# Substitutions in a minibinder against a bacterial nuclear transport factor 2 family protein

The target was a bacterial nuclear transport factor 2 family protein.

Target sequence: MGGHLGRLSAQDRRAPDGRLVTSAGEGEDEREIRDLSHRYAVALDRGDADAWAALFADDIAFASGDTVRGRDDVLTIPGDQLARYERTLHAVTTQVIARDGDRATGTVYCIAHHLYRDTHQHGRFPFDLTHAFLIRYEDEYARIGDRWLFTRREVITEARYVHQVIPGPPVSA

Starting minibinder: MADDEEILEVFRDNPLDYEAQRDVLPEEDRDEFEKFFNYVQEKIEQGFSPEDAEALLLYFAEQVVKKR

Backbone model:
């Protein structure tokens, strides 16, 4: 058991059951995992409750600071953002994913813009403002059934800034 | 009168403290600050987080400092 667990050679690319592991299969899993963060960003920015709910395992742990929220709390986030901001845009950037079978971890960077409605009407600010969060996500993922889902997302705010913006045109239906 | 760095420090260290923030500002900025602070207060009642409010008030202070 213990000390005979030597390193498997990287050149021996086989699953524990003996199947040959191909780069296509590994690439497909990694692509699905990376897509979770993009789907997260779009679902949140659109307030798409069904697309949002589909991302998370039943036992999702959503961590920020000392708080950990379960699935029911996580599901309220898009509605809370819609009530608070004129618009958000979560720009997912760097992702580094490490997979081990049906589980994976990731470090994901995001610049999350929150646009404030009507700030230019109240004083010396002739333009609307963004409050941007420079975010690092520390993630865990699992394949449950035939889908990869978030099992943990830790939100670490590295920095924030406020800046003037020129609003884009309204979004058409 | 407070210098630029003192203004920013007071706003960072005394979030949402109207009197502390007003008192560190030049007199010519205080009327506009009161209006902006009231706007921020209204938005807190509508769901702004403390982080939103702090960021907006600090941004006001930064604009005061920049015009000097």
């Amino acid at each position: 058991m213990g000390g005979h667990l030597g390193r498997l050679s990287a050149q021996d690319r086989r699953a524990p059951d003996g199947r040959l592991v191909t780069s296509a299969g590994e690439g497909e899993d990694e692509r699905e995992i990376r897509d979770l963060s993009h789907r997260y960003a779009v679902a949140l920015d659109r307030g798409d409750a069904d697309a949002w709910a589909a991302l998370f395992a039943d036992d999702i742990a959503f961590a920020s600071g000392d708080t950990v929220r379960g699935r029911d709390d996580v599901l309220t986030i898009p509605g809370d953002q819609l009530a608070r901001y004129e618009r958000t845009l979560h720009a997912v950037t760097t992702q580094v994913i490490a997979r081990d079978g049906d589980r994976a971890t990731g470090t994901v960077y995001c610049i999350a813009h929150h646009l404030y409605r009507d700030t230019h009407q109240h004083g010396r600010f002739p333009f609307d403002l963004t409050h941007a969060f420079l975010i690092r996500y520390e993630d865990e993922y699992a394949r449950i059934g035939d889908r990869w889902l978030f099992t943990r997302r830790e939100v670490i705010t590295e920095a924030r800034y406020v800046h003037q913006v020129i609003p884009g045109p309204p979004v058409s239906a | 009168m407070a210098d630029d760095e003192e203004i920013l420090e007071v706003f960072r260290d005394n979030p949402l403290d109207y009197e502390a923030q007003r008192d560190v500002l030049p007199e010519e900025d205080r009327d506009e600050f009161e209006k902006f602070f009231n706007y921020v207060q209204e938005k807190i009642e509508q769901g702004f987080s403390p982080e939103d409010a702090e960021a907006l008030l600090l941004y006001f202070a930064e604009q005061v400092v920049k015009k000097r």

All structures and binding outcomes here were computed rather than measured.

## 1. Position 48

The variant with isoleucine in place of Phe48 was predicted to bind better and became the running best. The starting design had no reliable modelled placement, whereas Ile48, in a binder loop, lay against target Arg84 and Tyr85. A compact, branched hydrophobe may have fitted there better than a ring.

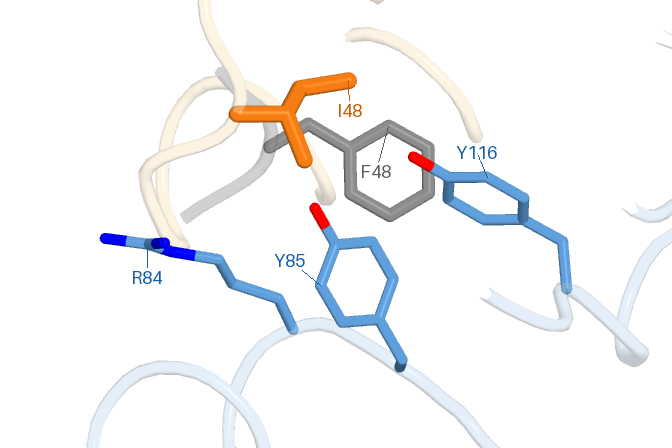
Isoleucine (orange) in place of Phe48 (gray), with target Arg84, Tyr85 and Tyr116 (blue). These views use one predicted model apiece and draw its polar contacts as dashes; the description keeps to bonds found in a majority of the models.

## 2. Positions 35, 39, 47 and 60

With tyrosine in place of Lys35, valine in place of Tyr39, and glutamate in place of both Gly47 and Phe60, predicted binding worsened greatly. No convincing complex remained. Previously, Lys35 had met target His122, Tyr39 had met Tyr116 and Asp118, Gly47 had grazed Arg84, and Phe60 had rested on Phe125. Putting a charge against that last ring was plausibly costly, but no substitution was isolated.

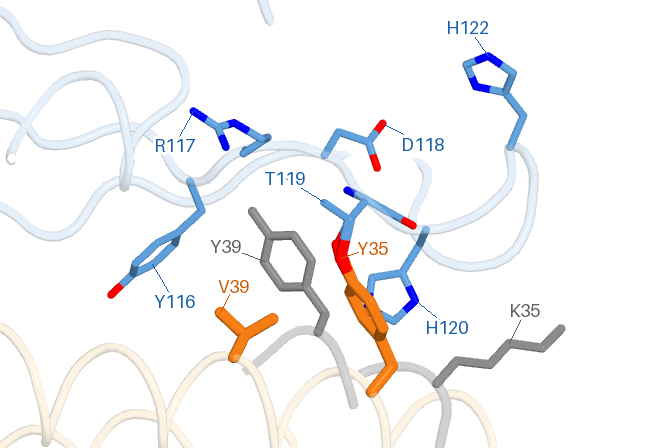
Valine in place of Tyr39 and tyrosine in place of Lys35, with target Tyr116, Asp118 and His122.

## 3. Positions 39 and 51

Given phenylalanine in place of Tyr39 and aspartate in place of Glu51, the binder was expected to bind about as strongly, so the running best stayed. Without its hydroxyl, ring 39 in helix 3 kept target Tyr116 and traded Asp118 for Phe127. Either acid at 51 only brushed target Arg160. Binder Tyr59 lost its hydrogen bond to the backbone of target Gln164.

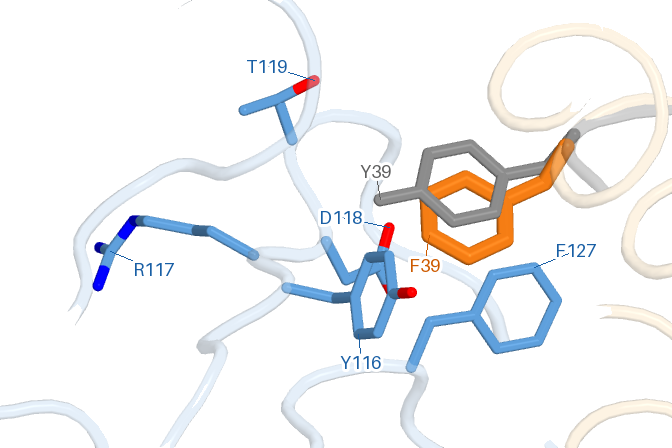
Phenylalanine in place of Tyr39, with target Tyr116, Asp118 and Phe127.

## 4. Positions 59 and 64

As for isoleucine in place of Tyr59 and tryptophan in place of Val64, both in helix 4, modelled binding ended up far worse, with no dependable placement. Tyr59 had covered target Leu129, Val162, His163 and Gln164 and hydrogen-bonded to the Gln164 backbone, while Val64 had no consistent partner. Isoleucine lacks both ring and hydroxyl, a likely cause, although the bulky tryptophan could have contributed.

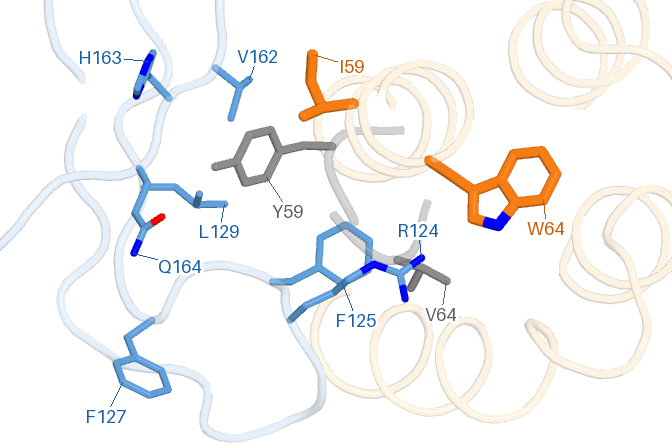
Isoleucine in place of Tyr59 and tryptophan in place of Val64, with target Phe125, Leu129, Val162 and Gln164.

## 5. Positions 56 and 63

The variant with phenylalanine in place of Leu56 and asparagine in place of Gln63 was predicted to bind worse. Its position on the target became uncertain. In helix 4, Leu56 had nestled against target Tyr116 and Val162, and Gln63 had skimmed Phe125. The larger ring may have crowded a site suited to leucine.

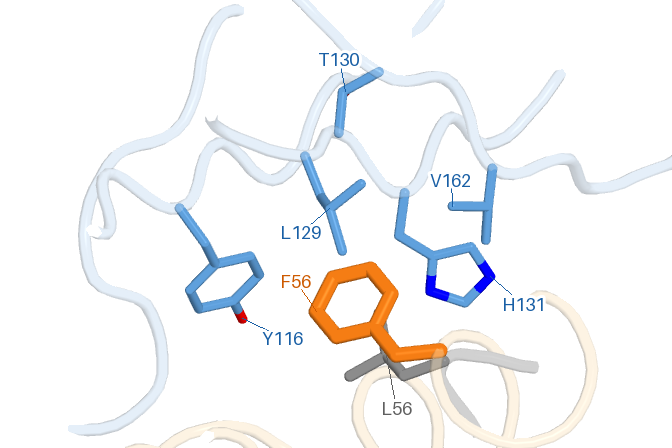
Phenylalanine in place of Leu56, with target Tyr116 and Val162.

## 6. Positions 32 and 46

With aspartate in place of Glu32 and arginine in place of Gln46, both in helix 3, computed binding improved, and both were carried forward. Asp32 kept the hydrogen bond to the backbone of target Arg124 but lost glutamate's packing along Gly123, Arg124 and Phe125. Arg46 only grazed target Ala83 and Arg84, where Gln46 had packed against Arg84 and bonded to it through its own backbone. These thinner contacts did not explain the gain.

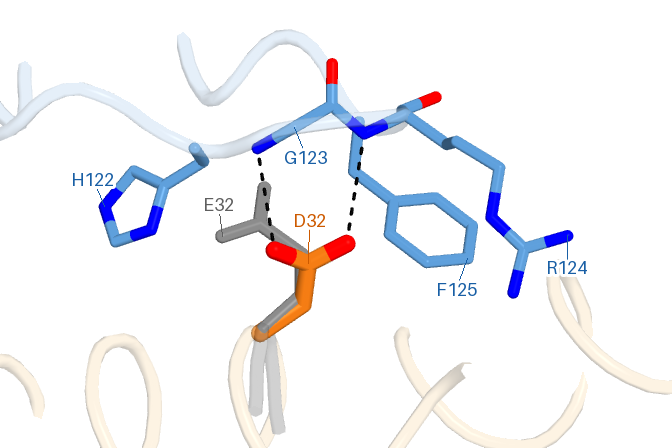
Aspartate in place of Glu32, with target Gly123, Arg124 and Phe125.

## 7. Positions 39 and 52

Given phenylalanine in place of Tyr39 and glutamate in place of Asp52, the binder was expected to bind less strongly. Residue 39 lost a hydrogen bond to the backbone of target Arg117 and met Phe127, which binder Phe60 no longer touched. In helix 4, residue 52 kept target His131 but exchanged its Arg160 salt bridge for a Tyr85 hydrogen bond and Phe133 contact. Neither substitution could be blamed separately.

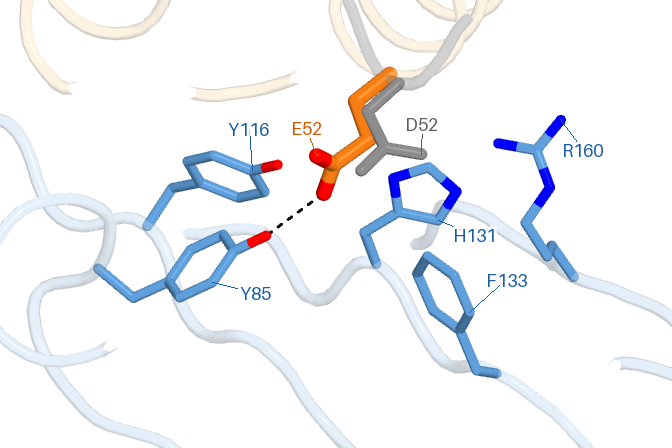
Glutamate in place of Asp52, with target Tyr85, His131, Phe133 and Arg160.

## 8. Positions 26 and 39

As for alanine in place of Pro26 and phenylalanine in place of Tyr39, predicted binding ended up worse. Loop position 26 had no lasting target contact either way. Phe39 again gave up target Arg117 and Asp118 for Phe127, which binder Phe60 lost, and binder Tyr59 lost its bond to target Gln164. Binder Asp32 gained a salt bridge to target Arg124 and contact with Phe125, apparently too little compensation.

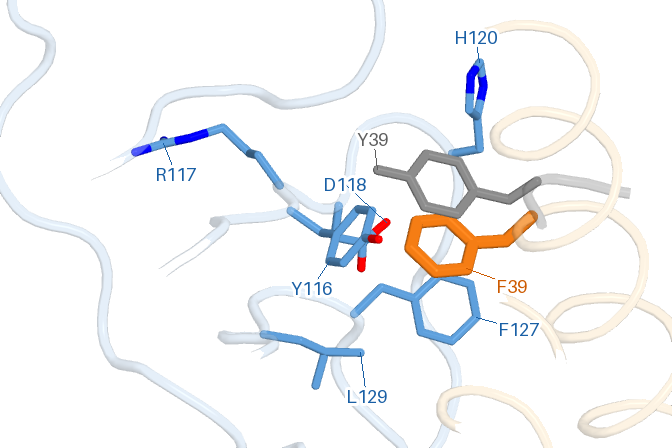
Phenylalanine in place of Tyr39, with target Tyr116, Arg117 and Phe127.

## 9. Position 47

The variant with isoleucine in place of Gly47 was predicted to bind far worse. The backbone of this loop glycine had hydrogen-bonded to target Arg84, and the variant found no trustworthy placement. Glycine permits backbone angles that isoleucine resists, so the substitution may have distorted the loop or simply lacked room.

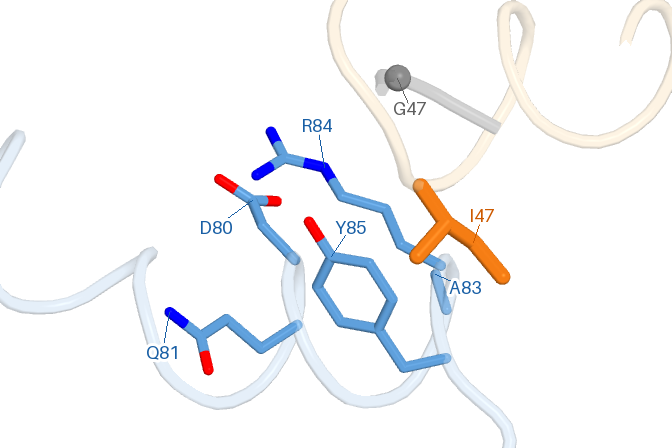
Isoleucine in place of Gly47, overlaid on the earlier design's pose, with target Ala83, Arg84 and Tyr85.

## 10. Positions 39 and 60

With phenylalanine in place of Tyr39 and isoleucine in place of Phe60, modelled binding improved, giving a new running best. Phe39 lay against target Tyr116 and Phe127, while Ile60 kept Phe125 and left Phe127. Binder Asp29 and Asp32 gained contact with target Phe125 as Gln63 lost it. Variants pairing Phe39 with Phe60 had brought no gain, so the smaller residue at 60 may have suited Phe39, or helped independently.

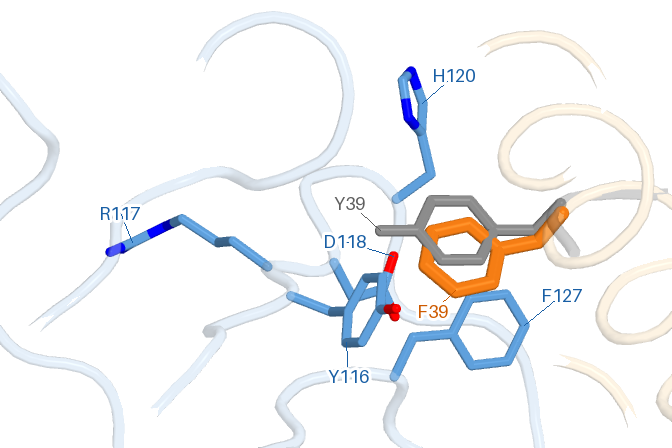
Phenylalanine in place of Tyr39, with target Tyr116, Asp118 and Phe127.

## 11. Positions 51 and 60

Given leucine in place of Glu51 and asparagine in place of Ile60, the binder was expected to bind much less strongly. Residue 51 still brushed target Arg160, and Asn60 still met Phe125. However, binder Asp29 and Asp32 lost that ring, though Gln63 regained it, and Phe39 lost target Phe127. A polar amide probably suited this aromatic patch poorly, but removing the acid near Arg160 may also have mattered.

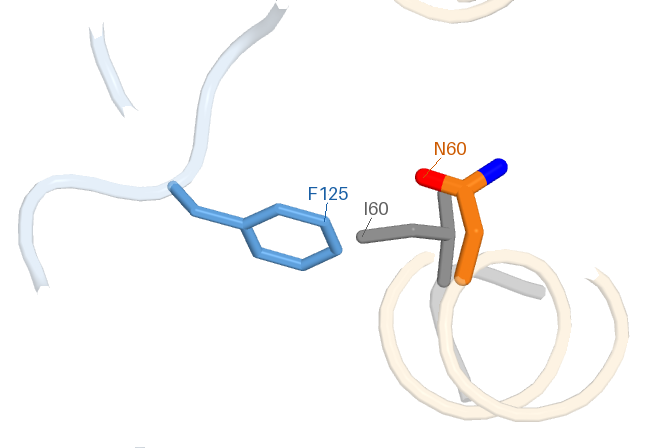
Asparagine in place of Ile60, with target Phe125.

## 12. Position 35

As for alanine in place of Lys35, predicted binding ended up about the same, and the running best kept lysine. This helix 3 side chain had only skimmed target His122 and Phe127, and alanine still grazed Phe127, suggesting a minor role. Binder Asp32 gained a salt bridge to target Arg124, while binder Lys43 lost its hydrogen bond to the backbone of target Arg84.

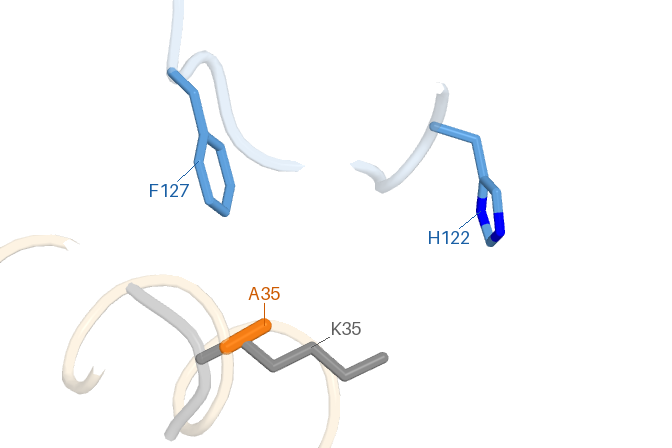
Alanine in place of Lys35, with target His122 and Phe127.

## 13. Positions 29, 32, 43 and 52

The variant with methionine in place of Asp29, glutamate in place of Asp32, isoleucine in place of Lys43 and glutamine in place of Asp52 was predicted to bind far worse. It could not be placed reliably. Asp29 and Asp52 had formed salt bridges with target Arg124 and Arg160 respectively, and Asp32 and Lys43 had bonded to the target backbone at Arg124 and Arg84. Removing several polar anchors together was the likely problem.

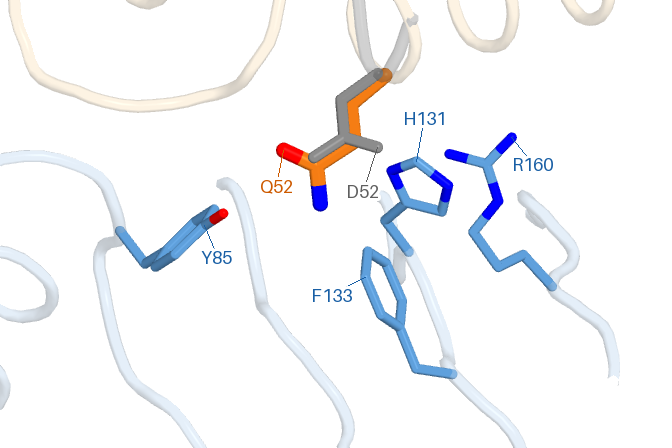
Glutamine in place of Asp52, overlaid on the earlier design's pose, with target His131 and Arg160.

## 14. Positions 42, 43, 51 and 52

With arginine in place of Glu42, glutamine in place of Lys43, aspartate in place of Glu51 and glutamate in place of Asp52, computed binding improved, and all four entered the running best. The longer Glu52 gave up the salt bridge to target Arg160, kept His131, and hydrogen-bonded to Tyr85 and Tyr116. Residue 43 switched its bond from the target backbone at Arg84 to Arg117. Arg42 newly grazed target Asp118 and Gln121, while Asp51 stayed marginal.

Binder Phe39 added target Asp118 and Thr119. Binder Arg46 and Gly47 left target Arg84, and Arg46 approached the similarly charged Arg117. The new hydrogen bonds may have outweighed these costs, but Glu52 had also appeared in the less favored variant 7, so any benefit probably depended on its neighbors.

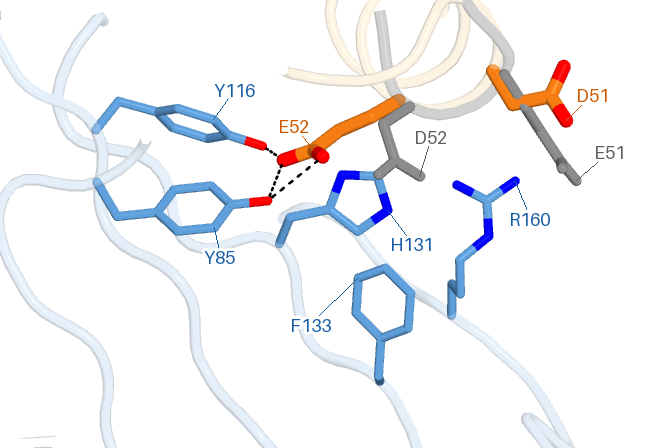
Glutamate in place of Asp52 and aspartate in place of Glu51, with target Tyr85, Tyr116, His131 and Arg160.

## 15. Positions 33 and 52

Given aspartate in place of Phe33 and alanine in place of Glu52, the binder was expected to bind much less strongly. No credible complex emerged. Alanine could not reproduce the hydrogen bonds to target Tyr85 and Tyr116. Phe33 had only brushed target Phe125, but a charge there might have unsettled the binder's helix 3.

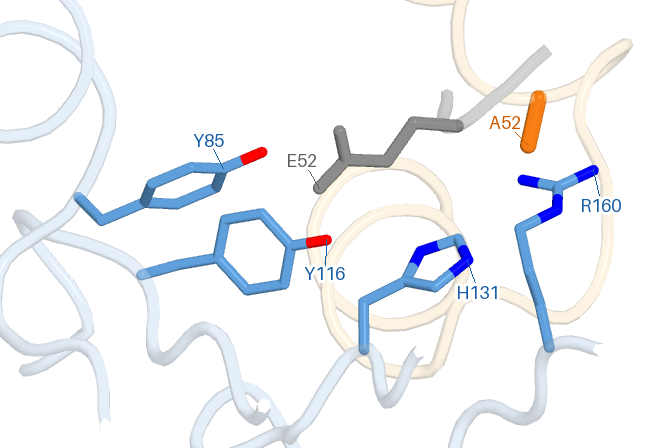
Alanine in place of Glu52, overlaid on the earlier design's pose, with target Tyr85, Tyr116 and His131.

## What the predictions favored

Variant 14 was the best overall, with a confidently modelled interface and far better predicted binding than the start. It combined the substitutions of variants 1, 6, 10 and 14.

Final sequence: MADDEEILEVFRDNPLDYEAQRDVLPEEDRDDFEKFFNFVQRQIERGISPDEAEALLLYIAEQVVKKR

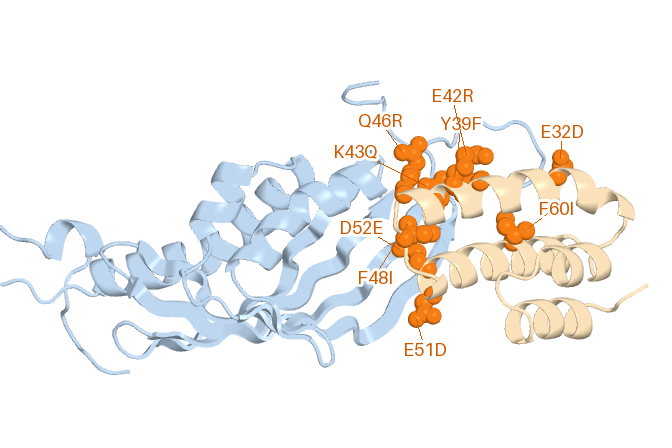
The final complex, with the target pale blue, the binder pale orange and side chains that differ from the start as orange spheres.

The predictions favored hydrophobic cover for target Phe125, Phe127 and Leu129, shared among binder Phe36, Phe39, Ile60 and Val64. They also favored aliphatic side chains at 48 and 56, against target Tyr85 and the Tyr116/Val162 pair respectively, and a tyrosine at 59 reaching the backbone of target Gln164.

Around this core, the preferred polar groups were aspartates at 29 and 32 for target Arg124, glutamine at 43 for the Arg117 backbone, and, in that setting, glutamate at 52 for Tyr85 and Tyr116. Binder position 35 tolerated trimming.

The clearest thing to avoid was a bulky, branched replacement for binder Gly47. The predictions also disfavored polar residues at 60, uncharged residues at 52, a ring at 56 and loss of Tyr59, though each of these was tested only alongside other substitutions.